The target is L-dopachrome isomerase from Opitutae.

Target sequence: MPLLQVTSNLQLTDSERSNCLLTLSKAIAELLGKKESYVMTSWTSAKMTMGGTEAPCIYLDLQSIRLPEDAPKQLTPELCERVRLTTDIQADRIYINYQDAAPTHWGWNGKTFA

Starting binder: GPLTPEERAEAEAELRSARRYALSVRNAYNNLESKSPEGKRLLAEMYKQDRIQQAIRARLAQN

Computed backbone of the complex, before any changes:
Amino acid sequence: MPLLQVTSNLQLTDSERSNCLLTLSKAIAELLGKKESYVMTSWTSAKMTMGGTEAPCIYLDLQSIRLPEDAPKQLTPELCERVRLTTDIQADRIYINYQDAAPTHWGWNGKTFA
Amino acid sequence: GPLTPEERAEAEAELRSARRYALSVRNAYNNLESKSPEGKRLLAEMYKQDRIQQAIRARLAQN
């Protein structure tokens, strides 16, 4: 059920992007205690600035049903570390937004999780 | 001290090689159960390769 949308101005090869997304997918599954088969990740390349510069930066948007209240505090350092390892983007150029989705508003396989 | 052009080229080649190997380690890790003995070993290897790359980058930045 987790969806991670990744937006960055970093130029990577297809293989490097896949490696980053798969590394983040495994981290999310482990840290949320969910099966990785339920995790979706995506990469969007965009023209971006942060702090008035075009230096590499990355935005993570994590949505999940039943996201634990303390999950953002626990996830943030680990997701930043995985981004640094796979992209060399430092934590001060990473924004992460977290959204807890209602099960009645999350559809999969033709049904909601209601 | 500052690197000679030859030393810089060598360090840059070392960095390219280390990055290729680190990518292969991360790909192997992504195909395994993270809590298995091999998964834990590969995670440690990922961090080792990160330290190697950072050391090379520090040498390249000393001009």

Every structure and binding outcome here is predicted, not measured.

## R26V

Rank R26V against the starting binder: which binds more strongly?

Result: The variant is predicted to be far stronger and becomes the parent sequence. With Arg26, the binder cannot be placed reliably. Val26, on its first helix, nestles against target Thr23, Leu85 and Thr86, a patch that probably suits a compact hydrophobic group better than a long, charged one.

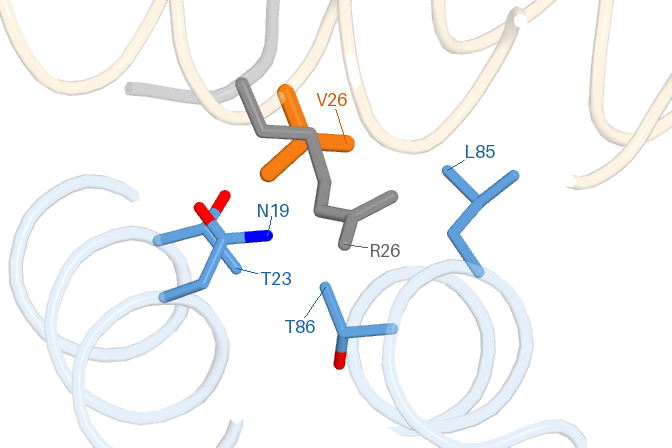
R26V beside target Asn19, Thr23, Leu85 and Thr86, with the old side chain gray, the new orange and target residues blue. Dashes in these pictures mark polar contacts in a single prediction; some don't hold up in repeat predictions, and the text doesn't count them.

## D50Q+Q53W

True or false: D50Q+Q53W binds less well than the parent sequence.

Result: True, as modelled. On the second helix, Gln50 hydrogen-bonds to target Glu81 but gives up Asp50's salt bridge to target Arg84. Trp53 covers target Arg84, Leu85 and Asp88, while binder Arg19 loses its bridge to Asp88. The lost charge pairs may outweigh the added packing.

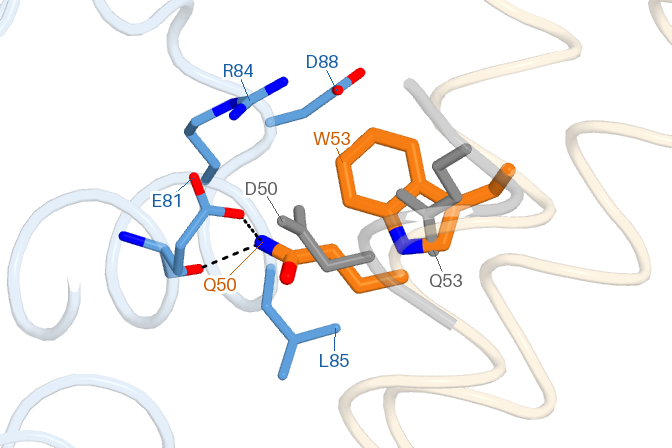
D50Q+Q53W beside target Glu81, Arg84, Leu85 and Asp88.

## N30R

Should we prioritize N30R when choosing binders to make?

Result: No, predicted binding falls sharply. Asn30, on the first helix, hydrogen-bonds to target Asn19 and the backbone of Thr23, and rests against Leu22. Arginine is probably too long for this niche, and no dependable binding mode emerges.

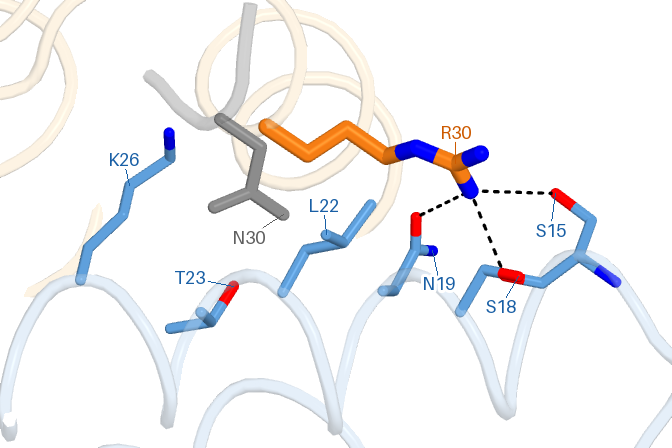
N30R beside target Asn19, Leu22, Thr23 and Lys26.

## R19L

Does binding get worse or better with R19L?

Result: Much worse, the prediction says. Arg19, on the first helix, forms a salt bridge with target Asp88 and hydrogen-bonds to the backbone of target Arg84 and Leu85. Leucine still touches Asp88 but cannot supply those polar interactions, which likely explains the drop.

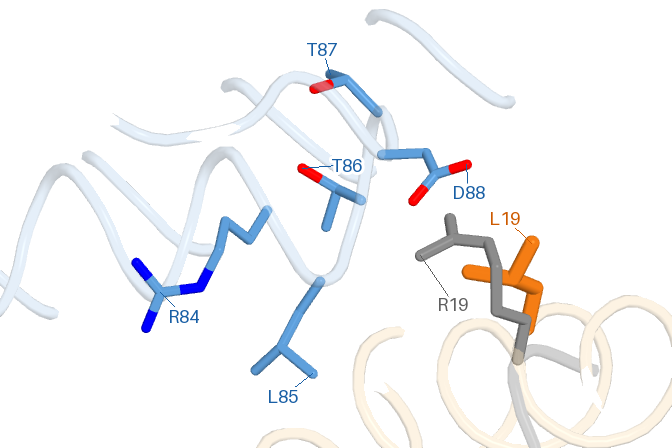
R19L beside target residues Arg84 through Asp88.

## L32V+L43K

Which binds more strongly, L32V+L43K or the parent sequence?

Result: The variant is predicted to be stronger, and both substitutions carry forward. In the binder's loop, Val32 keeps the backbone hydrogen bond to target Lys26. On the second helix, Leu43 only grazes target Glu30 and Arg82, whereas Lys43 pairs with Glu30 despite Arg82's nearby positive charge. That bridge plausibly helps, though neither substitution is tested alone.

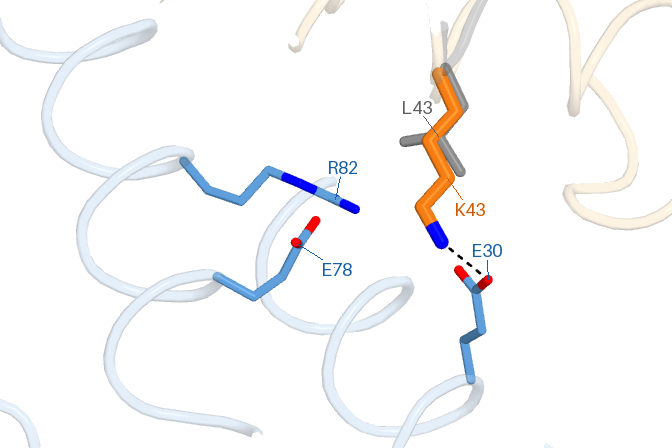
L43K beside target Glu30, Glu78 and Arg82.

## D50Y

True or false: D50Y weakens binding relative to the parent sequence.

Result: True, computed binding declines. Tyr50 lies against target Glu81, Arg84 and Leu85, but the salt bridge to Arg84 disappears, and binder Arg57 now sits near that like charge. Aspartate's charge seems worth more here than aromatic bulk.

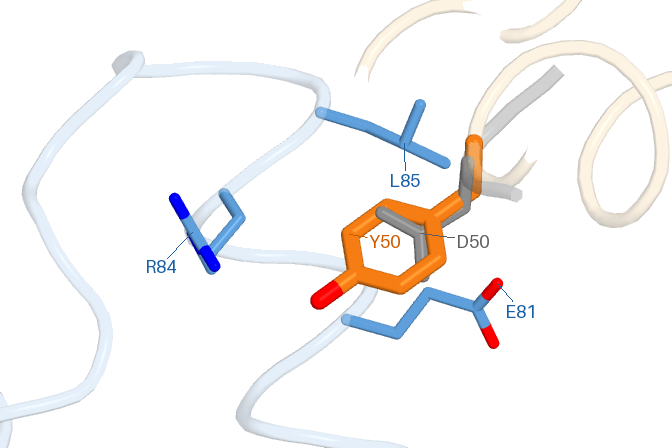
D50Y beside target Glu81, Arg84 and Leu85.

## V26A+M46V

Does V26A+M46V deserve priority?

Result: No, expected binding drops steeply. Ala26 loses valine's hold on the target, and Val46, on the second helix, reaches target Leu85 but not Arg82, where methionine touches both. The binder shifts, its Arg19 trading target Asp88 for Glu16. The shorter side chains probably leave the interface underfilled.

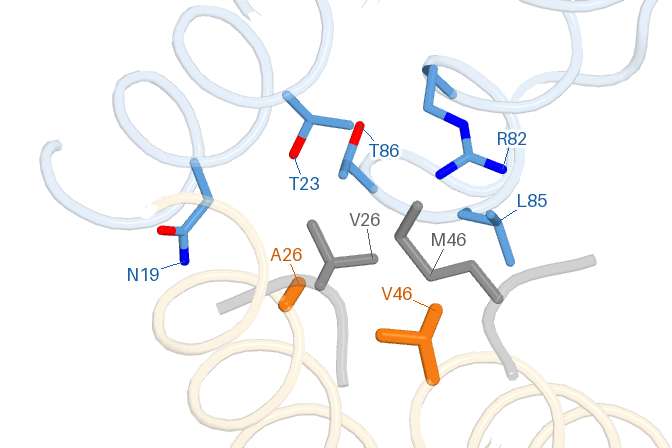
V26A+M46V beside target Thr23, Arg82, Leu85 and Thr86.

## Q53V

Is binding worse or better with Q53V?

Result: Worse, according to the prediction. Binder Gln53 only brushes target Leu85, and Val53 makes no lasting contact. Binder Arg57 leaves target Gln90, while binder Gln54 meets target Arg84. These small changes do not clearly explain the loss.

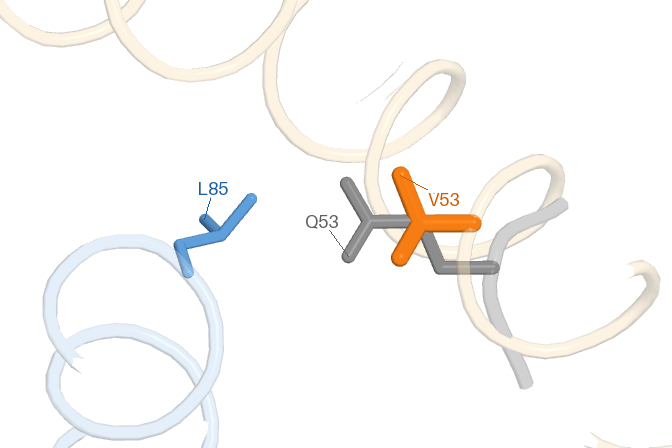
Q53V beside target Leu85.

## K43R

Rank K43R against the parent sequence: which is stronger?

Result: The variant leads in predicted binding and becomes the parent sequence. Arg43 exchanges lysine's bridge to target Glu30 for bridges to Glu78 and Glu81, and leans on target Arg82 despite their shared charge. Its broad guanidinium group may be better at spanning these glutamates.

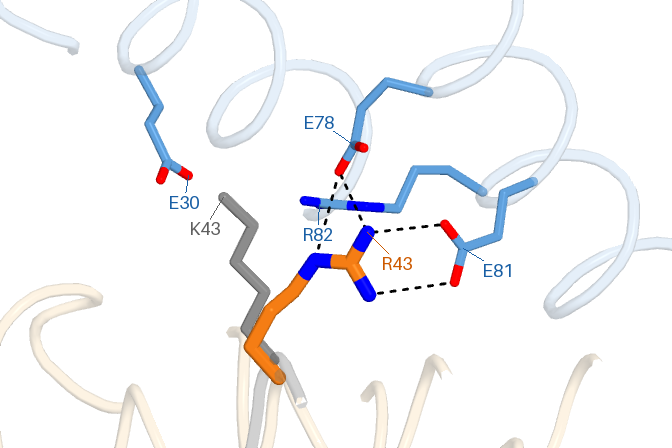
K43R beside target Glu30, Glu78, Glu81 and Arg82.

## Y47N

True or false: with Y47N, the binder no longer binds as well.

Result: False, it is predicted to bind about equally well. Either side chain merely skims target Glu81 from the second helix, and a new hydrogen bond between binder Gln54 and target Gln90 brings no evident benefit. The parent sequence keeps Tyr47.

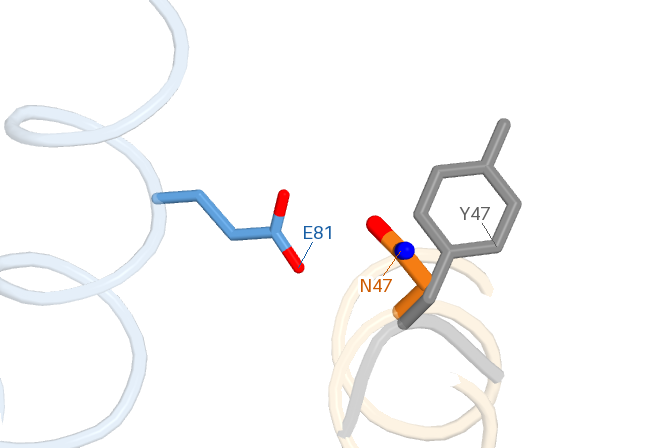
Y47N beside target Glu81.

## V26S+N27F

Should we put V26S+N27F ahead of the parent sequence?

Result: No, modelled binding falls. Ser26 hydrogen-bonds to target Asn19 but abandons valine's patch. Phe27 spreads over target Ser15, Glu16 and Asn19, where Asn27 hardly makes contact. The new contacts may not repay the loss of valine, though the two effects cannot be separated.

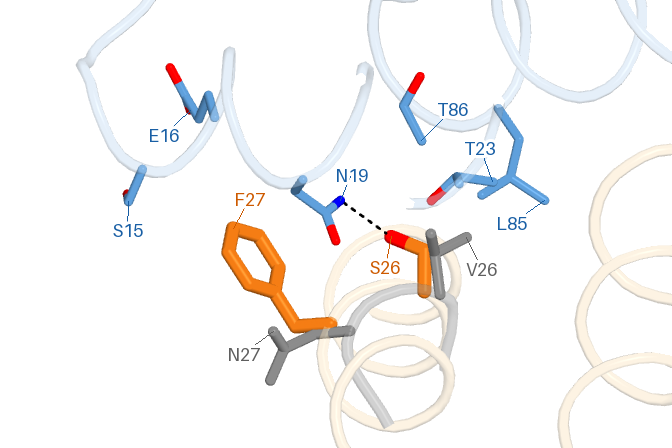
V26S+N27F beside target Ser15, Glu16, Asn19, Thr23, Leu85 and Thr86.

## D50Y with Arg43 present

Does D50Y make binding worse or better now that the binder carries Arg43?

Result: Far worse, as computed. Tyr50 again forfeits the bridge to target Arg84. This time binder Arg43 also slips off target Arg82, and binder Asn30 loses a hydrogen bond to target Thr23, which may account for the larger penalty.

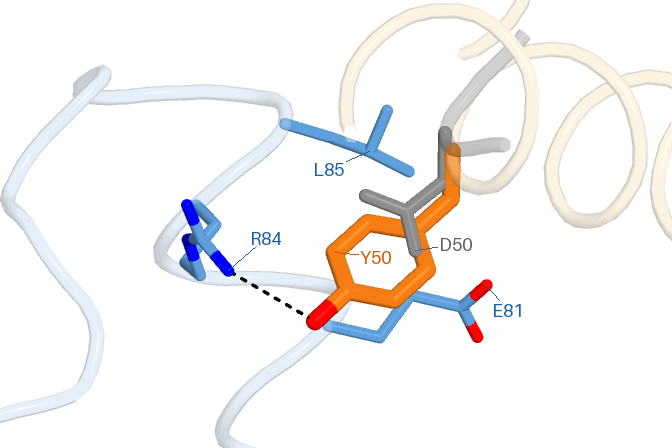
D50Y beside target Glu81, Arg84 and Leu85.

## R19N+L23F

Which ranks higher for binding, R19N+L23F or the parent sequence?

Result: The parent sequence, by a wide predicted margin. Asn19 of the binder loses arginine's grip on target Arg84 and Asp88. One turn along the helix, Phe23 meets target Ser15 and Asn19, whereas Leu23 rests on Thr86. Given R19L, losing arginine could suffice, but phenylalanine may contribute.

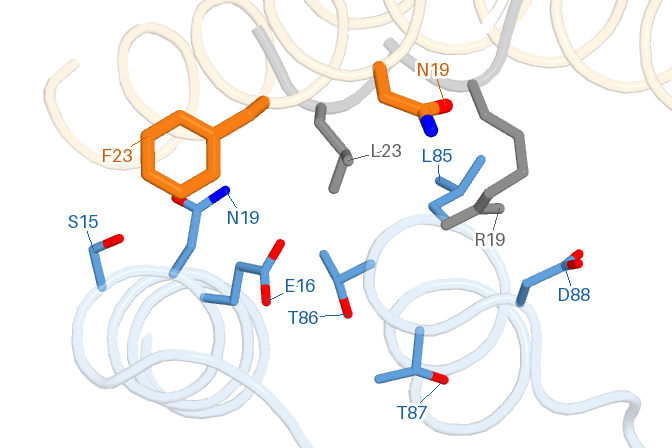
R19N+L23F beside target Ser15, Asn19, Thr86 and Asp88.

## Y29K+R57H

True or false: Y29K+R57H binds less well than the parent sequence.

Result: True, predicted binding is far weaker, with no reliable placement on the target. In the parent sequence, Tyr29 on the first helix lies against target Lys26, while Arg57 on the second bridges to target Asp88 and touches Gln90. Lysine may repel Lys26, and the shorter, mostly neutral histidine probably cannot keep the bridge. Either could be responsible.

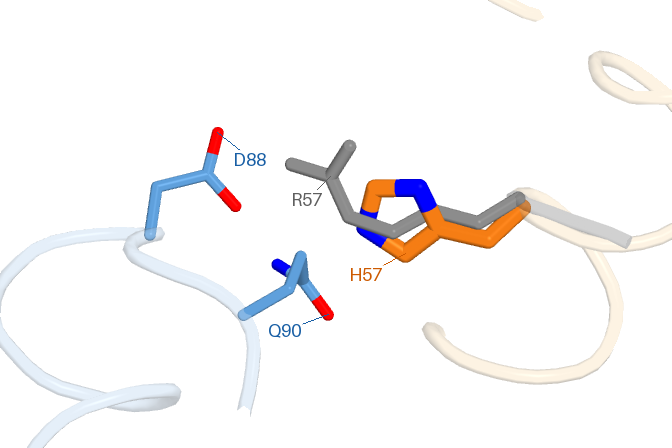
R57H beside target Asp88 and Gln90, with the variant laid onto the parent sequence's pose.

## R19N+D50Y

Is R19N+D50Y one to prioritize?

Result: No, expected binding falls greatly, and the binder's position becomes uncertain. The pair removes the side chains that bridge to target Asp88 and Arg84 from these positions, a likely cause given the earlier losses at each.

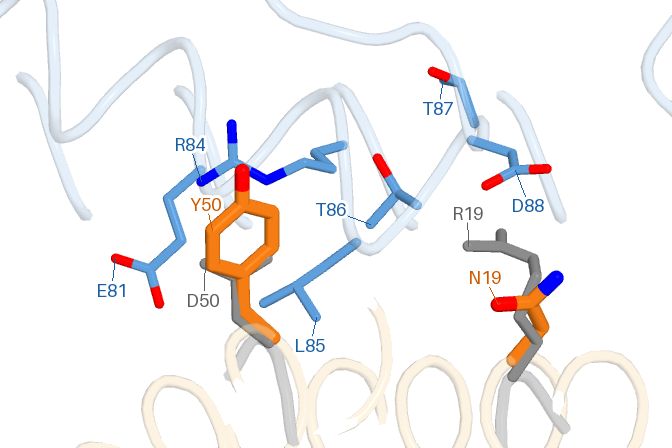
R19N+D50Y beside target Glu81, Arg84, Leu85 and Asp88, with the variant laid onto the parent sequence's pose.

## V26Q

Can you tell whether binding gets worse or better with V26Q?

Result: Much worse, in the prediction. Gln26 hydrogen-bonds to the backbone of target Leu85 and touches Thr86, but loses valine's packing against Thr23 and Leu85. Binder Arg19 again swaps target Asp88 for Glu16, suggesting that a longer, polar side chain unseats the helix.

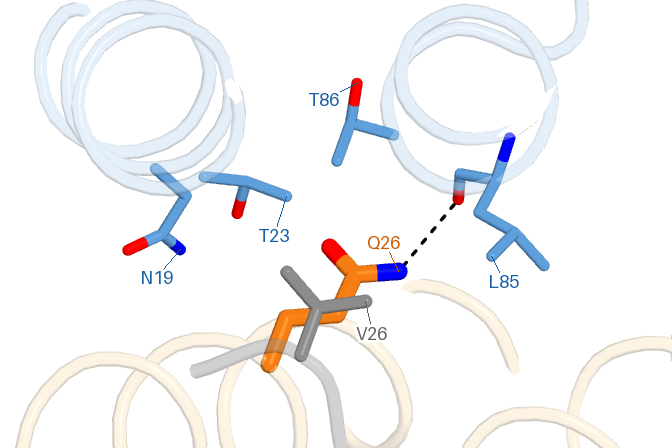
V26Q beside target Asn19, Thr23, Leu85 and Thr86.

## What the target wants

The best design carries R26V+L32V+L43R relative to the start and is predicted to bind far more strongly, with a confidently modelled interface.

Final binder: GPLTPEERAEAEAELRSARRYALSVVNAYNNVESKSPEGKRLRAEMYKQDRIQQAIRARLAQN

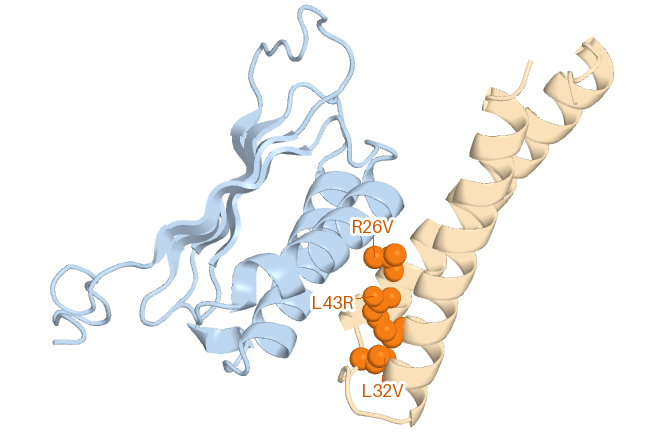
The final complex, with the target pale blue, the binder pale orange and side chains that differ from the start as orange spheres.

On the binder's first helix, the predictions favor compact, hydrophobic Val26 against target Thr23, Leu85 and Thr86, and short, polar Asn30 hydrogen-bonding to target Asn19 and Thr23. Binder Leu23, Tyr29 and, on the second helix, Met46 supply the surrounding packing, while the loop holds target Lys26 through its backbone.

Around this center they favor complementary charges: binder Arg19 and Arg57 for target Asp88, binder Asp50 for target Arg84, and binder Arg43 for target Glu78 and Glu81. Binder position 47 tolerates either tyrosine or asparagine. The predictions disfavor long or polar side chains at binder position 26, arginine at 30, valine at 53, and trading the salt bridges at 19 or 50 for uncharged packing.